Mutational analysis of a minibinder against a PD-(D/E)XK nuclease superfamily protein

The target was a PD-(D/E)XK nuclease superfamily protein from Bacillaceae, with the sequence: MLAEIHGKISSDGSNLSERLEDQLTANVFGTLRYLPFHKGIQPLLSSAVFFSPATQTVFQKGLATQNDEFIGEKVTFWSKRERSEMDVWLELDHLTIGIEVKYHSSLSSDDQLEREALDLLADKKQTPKFLLLLGKEPEVNMMAKRAIEERKLPSGVHFGYMSWQEVFMQLMHMQKDETLNEFERLMLKDLVALLRKKGFERFQGFQHLSYPIVEYGSYFCFHSDEQFFHFDVSRIEKGRYYEFH

The starting binder had the sequence: DVEIVNELVQRADEIFELDTIEEQIEGLQEVYAEAKRHRRTADEFIQFLLDRLMNDIEFAVDWLEEKKRAQQ

Structure prediction before any mutation:
Amino acid sequence: MLAEIHGKISSDGSNLSERLEDQLTANVFGTLRYLPFHKGIQPLLSSAVFFSPATQTVFQKGLATQNDEFIGEKVTFWSKRERSEMDVWLELDHLTIGIEVKYHSSLSSDDQLEREALDLLADKKQTPKFLLLLGKEPEVNMMAKRAIEERKLPSGVHFGYMSWQEVFMQLMHMQKDETLNEFERLMLKDLVALLRKKGFERFQGFQHLSYPIVEYGSYFCFHSDEQFFHFDVSRIEKGRYYEFH
Amino acid sequence: DVEIVNELVQRADEIFELDTIEEQIEGLQEVYAEAKRHRRTADEFIQFLLDRLMNDIEFAVDWLEEKKRAQQ
């Protein structure tokens, strides 16, 4: 639907149902942008994880202090810029946020995120610039760590990630809001049902909630090195995975 | 600090190693209560991390209670 309107997916039918990433992008963000910010986009984005406590605080405060509740026209899909085509671009009062969405595909780790970050930096608005990678655990965690370790992202853009598992959890919690009207409730119900059909109700344990920290203080490593970390030998643990049915 | 959060996350994840659903529910509720206690004195950043954990524990407990009911 939204993917067809923005010319991302052909309107002749079969490609629509096979492009899951574009369908999820359009359905989740396209629906939530119709809700008041505090009922939709704010709780969804509040689960994003950044590699610095200071960055995390700036992001959370930027979401919390958003004045305009009706930001639907501030959400742009597949915006073509000089170097990239960002899946979702949000221009909020205090934050500029670009989101790259993955579901079954691997990241083009060579330069895709770098090109997207450069387009964020080129934006004229003076708000802090955030690039989010949205994907599935455990792949999104590994892709995000690789992006940091490769040191190709410019220093003027804050990089973080979100998991589809957290998106599902957030949608479930948002359904409990007693202030939802009938439209808002049905919208959230339909999004939850969509993600259930895509298998996201499977609980993959709690390890995606671990904060990615270097052994002896992330702020120290961020300050004292040419880049983030040389080698973090203390952070080698594989996530545990459980199926909920 | 963040080390406490990561310890609580690890404990929550290890609870699914327990033998019974009842033990799993009780273990998760203990982690939840401890997270809530730490939250009361934590700064905004640590509160954010603890809130994510507490929300997911609530979901996991609800899911485990449904699973327990289905086995009876």

All structures and binding outcomes described here were predicted by computation, and none was measured experimentally.

The first mutant of the binder combined A12I, E17K and N55T. In the starting design, which served as the template, A12 in helix 1 lay against target F206, E17 had no lasting contact, and the backbone of N55 in helix 3 hydrogen-bonded to target H173. The calculation strongly disfavored the mutant and could not place it reliably on the target. Isoleucine may have been too bulky beside F206, although its effect was not separable from the others.

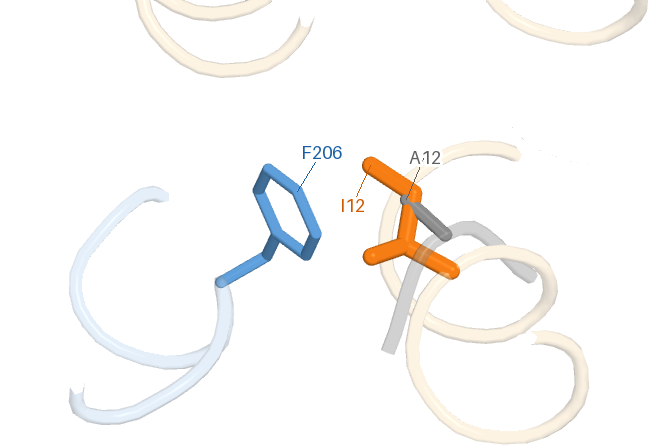
A12I beside target F206, overlaid on the template's pose, with the old side chain in gray, the new one in orange and the target in blue. Each close-up shows one of several predicted models, with close polar atoms joined by dashes; the description keeps to bonds found in a majority of the models.

The second mutant carried V9H, Q10L, D13Y and F48L. Binder V9 touched target F206 and L209, Q10 hydrogen-bonded to target Q207, and D13 to the backbone of target F206. In helix 3, F48 covered target S46, S47, Q56 and Q60. Binding was predicted to be much weaker, and no dependable complex emerged. Plausible causes included a polar ring beside hydrophobic residues and the removal of hydrogen-bonding partners.

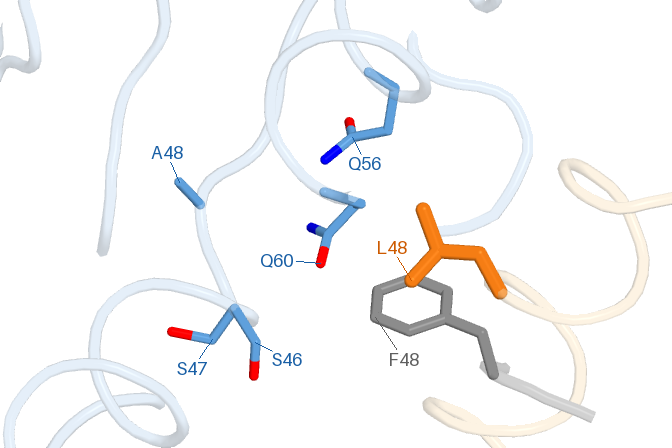
F48L with target S46, S47, A48, Q56 and Q60.

V9H was next combined with D13W and R52N, replacing the valine and aspartate beside target F206 and a helix 3 arginine that rested on target L209. This mutant was heavily disfavored by the calculation. Its position was uncertain, but tryptophan could hardly have accepted a backbone hydrogen bond as aspartate can.

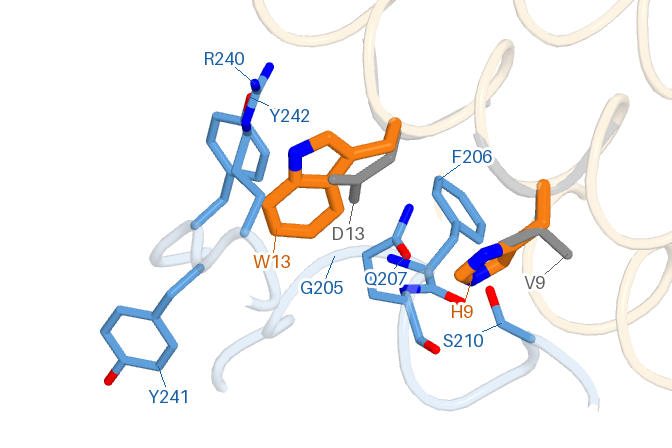
V9H and D13W overlaid on the template's pose, near target F206, Q207 and S210.

The fourth mutant introduced V9F, E14W, L53V and A60F. Binder V9 and L53 both contacted target L209, A60 grazed target F206, and E14 had no regular partner. The mutant was predicted to bind far more weakly and had no well-defined placement. The added rings may have crowded F206, while the shorter valine may have withdrawn from L209.

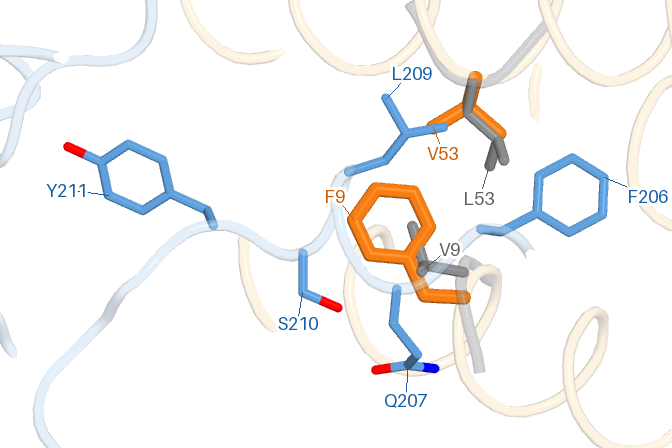
V9F and L53V overlaid on the template's pose, near target F206, L209 and Y211.

A12M and F48L together altered the alanine facing target F206 and the ring spanning target S46, S47, Q56 and Q60. Predicted binding fell sharply, leaving no trustworthy model of the interface. Both positions had been changed in earlier disfavored mutants, so the cause could have been excess bulk at 12, loss of the aromatic surface at 48, or both.

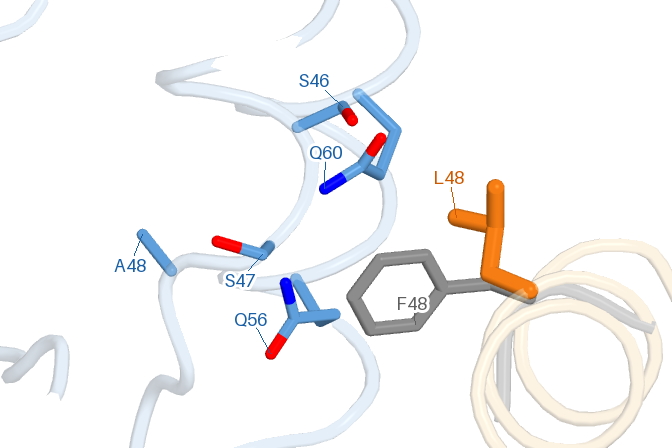
F48L overlaid on the template's pose, near target S46, S47, Q56 and Q60.

The sixth mutant placed L49F and F59Y in helix 3, where L49 met target Y211 and F59 sat among target M169, M172 and F203. It was disfavored by the calculation. Both new residues kept these partners, with F49 adding target V49 and Y59 adding target F168, so the contacts did not explain the decline. One possibility was the cost of burying a hydroxyl group in a hydrophobic patch.

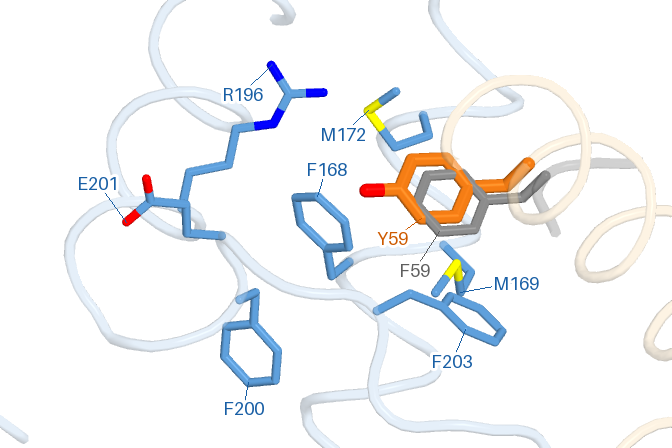
F59Y with target F168, M169, M172 and F203.

N6L, L49F and E58F followed. Binder N6 touched target S210 and hydrogen-bonded to the backbone of target Y211, the residue also contacted by binder L49, while E58 had no stable partner. The mutant was predicted to bind much more weakly, and its orientation was unresolved. The loss of the asparagine's hydrogen bond may have contributed, as may the recurring L49F.

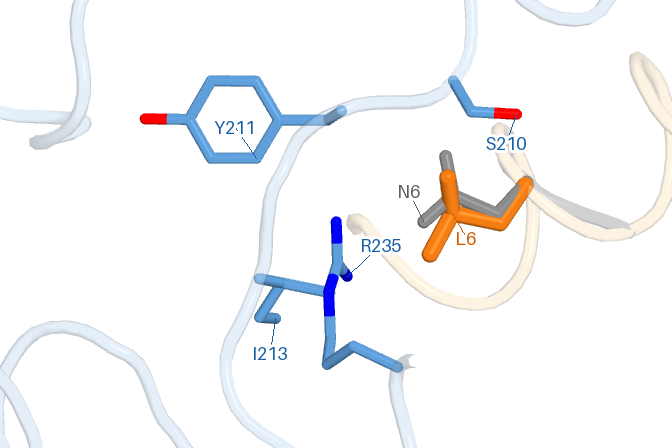
N6L overlaid on the template's pose, near target S210, Y211 and I213.

The eighth mutant exchanged two aspartates through D13E and D56H. Binder D13 engaged the backbone of target F206 and touched Q207, and binder D56 hydrogen-bonded to target H208 amid M169, F206 and L209. The calculation favored this mutant, which became the template. E13 and H56 preserved those interactions, and H56 and binder R52 both gained contact with target E166, although binder F59 lost target M172. Histidine probably suited the site because it could still hydrogen-bond without holding a negative charge beside E166 and hydrophobic side chains. Neither mutation was tested alone, however.

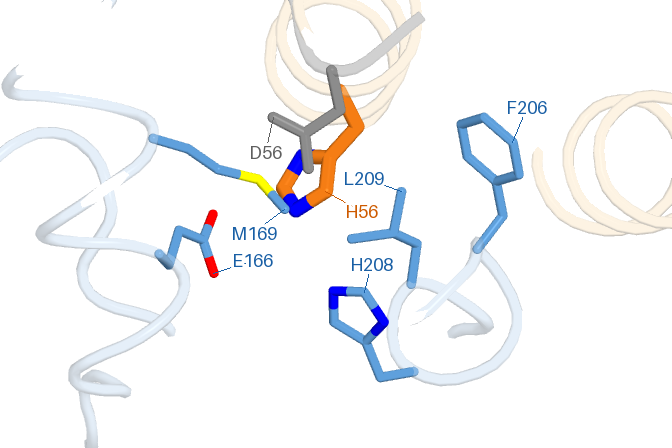
D56H with target E166, M169, F206, H208 and L209.

The new template received R52I, H56R, E58Y and K67L. Binder R52 formed a salt bridge with target E166, H56 contacted target E166 and H208, E58 brushed target H173, and K67 had no persistent contact. The combination was strongly disfavored by the calculation, with no credible bound arrangement. Isoleucine could not have kept the salt bridge, and arginine may have fitted poorly in the partly hydrophobic site at 56.

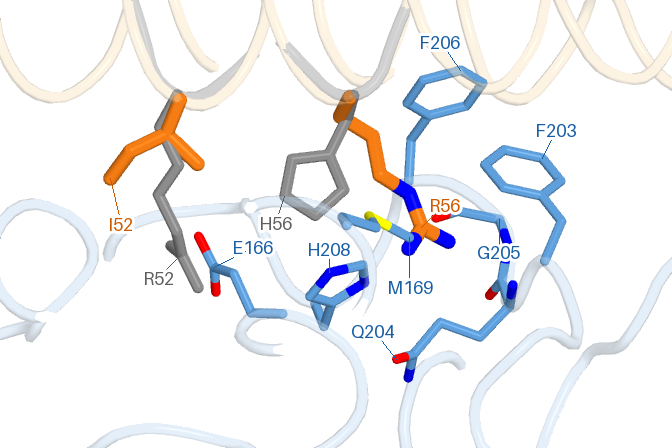
H56R and R52I overlaid on the template's pose, near target E166, M169, F206 and H208.

The tenth mutant comprised E13N, L49A, R52E and F59P. These positions respectively engaged the target's F206 backbone, Y211, E166, and the patch of F168, M169 and F203. Much weaker binding was predicted, and the binder could not be positioned with confidence. Glutamate at 52 would be expected to repel E166, and proline at 59 both to remove the aromatic contact and to distort helix 3.

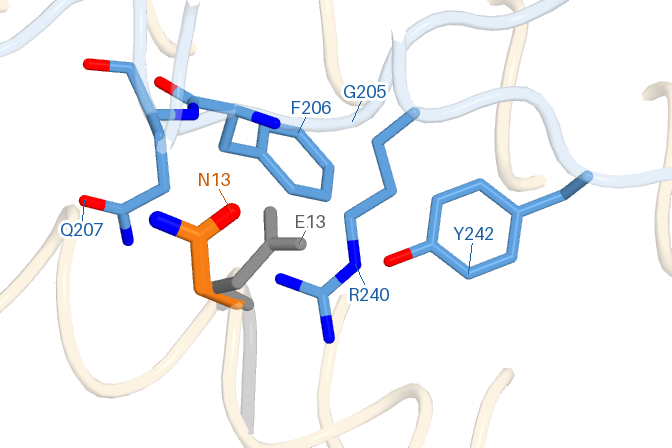
E13N overlaid on the template's pose, near target F206, Q207, R240 and Y242.

H38E and R39Y changed neighboring residues of helix 2 that had no steady contact with the target. Predicted binding was essentially unchanged, and the template was retained. The new side chains did not engage the target either, which probably explained why changes of charge were tolerated there.

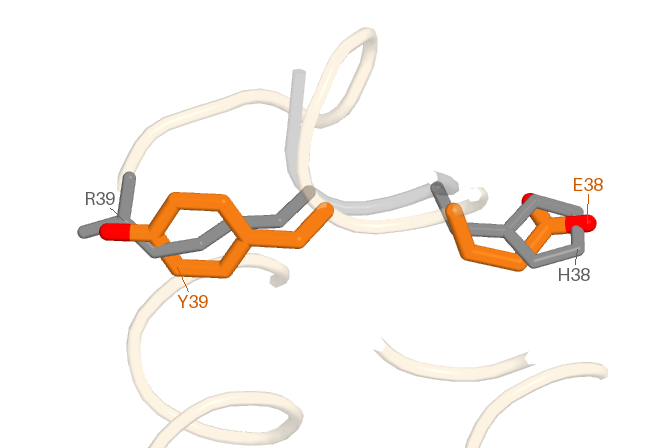
H38E and R39Y, with no target residue near enough to be drawn.

The twelfth mutant joined R39Y to N6F and Q10W. In the template, N6 met target S210 and the Y211 backbone, Q10 hydrogen-bonded to target R235, and R39 remained outside the interface. The mutant was predicted to bind more tightly, and all three mutations entered the template. F6 lay against target S210, I213 and F231, and W10 against target Q207, R235 and I236. Binder E3 and V5 also reached target F231 and I213, respectively, while binder V2, F45 and L49 left target Y211. The rings on helix 1 apparently traded hydrogen bonds for broader nonpolar contact, a likelier source of the gain than Y39, which still had no partner.

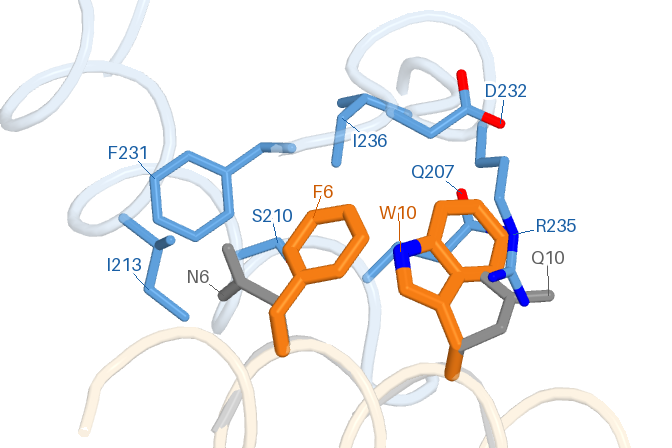
N6F and Q10W with target Q207, S210, I213, F231, R235 and I236.

F6M and F59M then replaced the rings lying against target S210, I213 and F231 and against target F168, M169 and F203. The calculation disfavored the pair by a wide margin. M6 lost S210, and M59 touched target M169 and M172 but no longer F168 or F203. Other contacts lapsed too, including that of binder R52 with target E166. Flexible methionine seemed a poor substitute for a flat ring at one or both sites.

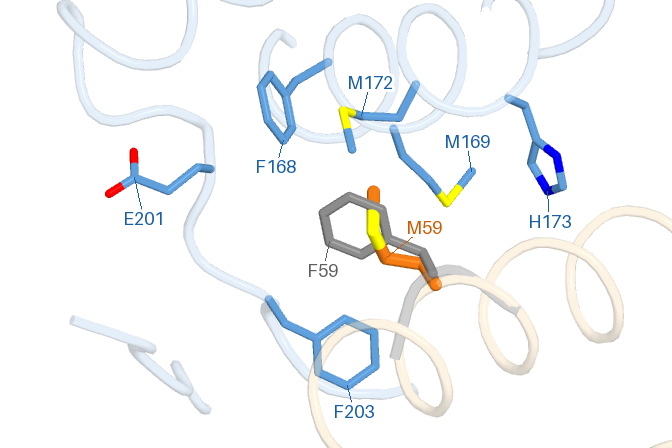
F59M with target F168, M169, M172 and F203.

The fourteenth mutant contained E14K, F45K, H56E and W63E. Binder E14 now formed a salt bridge with target R235, F45 touched target P53, Q56 and Y216, H56 lay beside target E166, and W63 met target F203, Y242, E243 and F244. It was predicted to bind far more weakly and yielded no reliable complex. Like charges would have faced each other at R235 and E166, and the loss of the aromatic side chains probably added to the penalty.

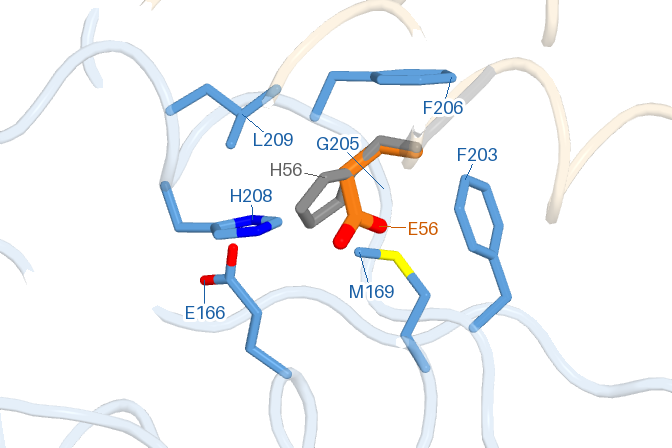
H56E overlaid on the template's pose, near target E166, M169, F206 and H208.

V9I and F45Q modified the valine against target F206 and L209 and the ring against target P53, Q56 and Y216. The calculation showed no clear preference, so the template stood. I9 kept the valine's partners and Q45 kept only P53, while small gains and losses occurred elsewhere. Position 9 thus appeared to accept a slightly larger aliphatic residue, and the ring at 45 seemed dispensable, unless opposing effects had cancelled.

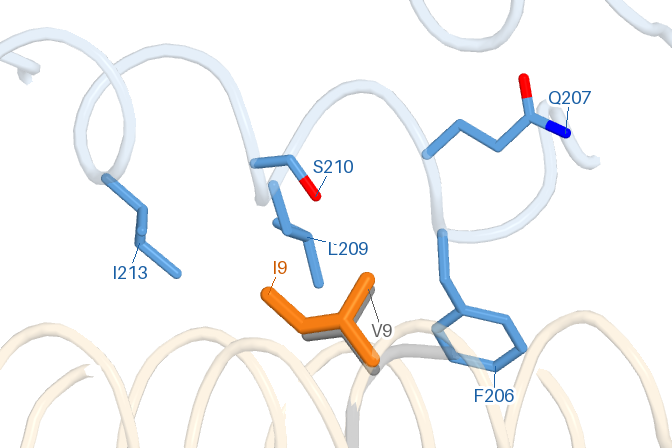
V9I with target F206, Q207, L209, S210 and I213.

The sixteenth mutant carried F6Y, E13D and R52M. Binder F6 touched target S210, I213 and F231, and R52 paired with target E166. Binder E13 hydrogen-bonded to the target's F206 backbone and Y242 and formed a salt bridge with its R240. Predicted binding was much weaker. Y6 lost I213, D13 was left with a hydrogen bond to target Q207, and M52 touched target V49 and L209 without the salt bridge. Binder H56 also lost E166. The shorter acid and the missing positive charge were both plausible causes, as was the added hydroxyl.

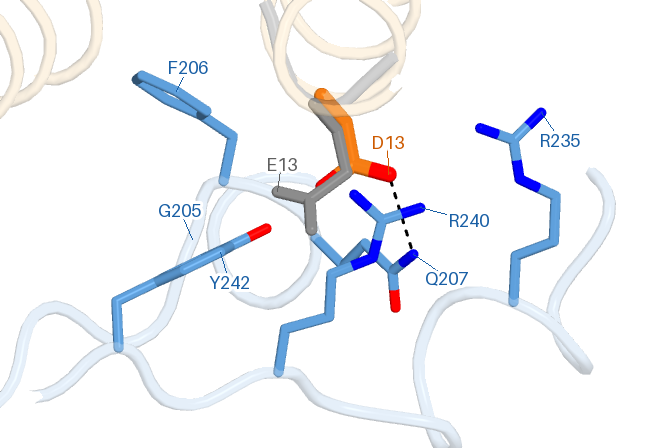
E13D with target F206, Q207, R240 and Y242.

F45R, N55Q and F59L were made along helix 3. Binder F45 contacted target P53, Q56 and Y216, N55 only skirted target M169, Q170 and H173, and F59 rested on target F168, M169 and F203. The mutant was strongly disfavored by the calculation. Q55 gained a hydrogen bond to Q170, but R45 made only glancing contacts, L59 exchanged F168 and F203 for target M172 and H173, and binder E13 lost its salt bridge to target R240. Since methionine at 59 had lost the same aromatic partners, the result suggested a need for phenylalanine that new polar bonds could not offset.

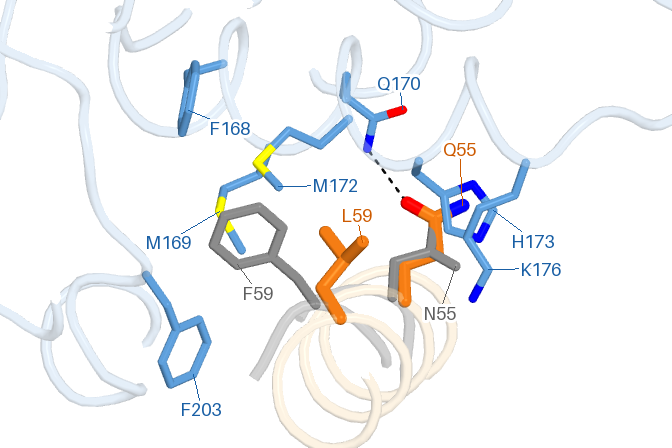
F59L and N55Q with target F168, M169, Q170, M172, H173 and F203.

Another mutant combined Y32K, E44P, N55L and A60G. Binder Y32 had no consistent contact, E44 touched target T57 and paired with target K61, N55 lay loosely by target M169, Q170 and H173, and A60 met target F203 and F206. Tighter binding was predicted, and the mutations were carried forward. L55 made full contact with M169, Q170 and H173, and binder E58 now reached target H173 and K176. P44 kept T57 without the salt bridge, G60 only grazed F203, and K32 stayed out of the interface. Leucine, being nonpolar and well suited to a helix, offered the most evident explanation, although its contribution was not isolated.

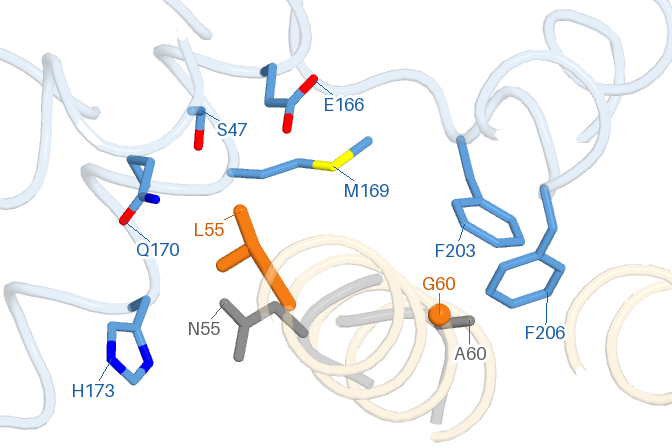
N55L and A60G with target M169, Q170, H173, F203 and F206.

This mutant was the best design overall and was predicted to bind far more tightly than the starting binder, with a confidently modelled interface. It had accumulated N6F, Q10W, D13E, Y32K, R39Y, E44P, N55L, D56H and A60G, giving the sequence: DVEIVFELVWRAEEIFELDTIEEQIEGLQEVKAEAKRHYRTADPFIQFLLDRLMLHIEFGVDWLEEKKRAQQ

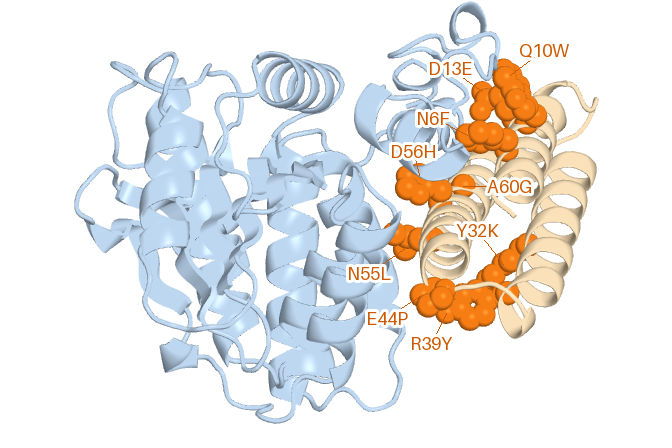
The whole final complex, with the target in pale blue, the binder in pale orange and the side chains that differ from the start as orange spheres.

Because mutations were always made in groups, the preferences at individual positions remained inferences. The predictions favored a close hydrophobic fit around target F206 and L209, supplied by binder V9, A12, F16, L28, L53 and I57, with valine or isoleucine at 9 and small residues at 12 and 60. On binder helix 1 they favored phenylalanine at 6 and tryptophan at 10, facing the region of target F231 and R235, together with glutamate at 13 for the F206 backbone and at 14 for R235. On helix 3 they favored phenylalanine at 48 against target Q56 and Q60, arginine at 52 and histidine at 56 beside target E166, leucine at 55 against target M169 and H173, and phenylalanine at 59 and tryptophan at 63 against target F203.

The changes to avoid, according to the same predictions, were rings at binder positions 9, 13 and 60, added bulk at 12, acidic residues facing target E166, loss of the arginine at 52, and replacement of the phenylalanines at 6, 48 and 59, even by other hydrophobic residues. Binder positions 38 and 39, away from the target, appeared free to vary.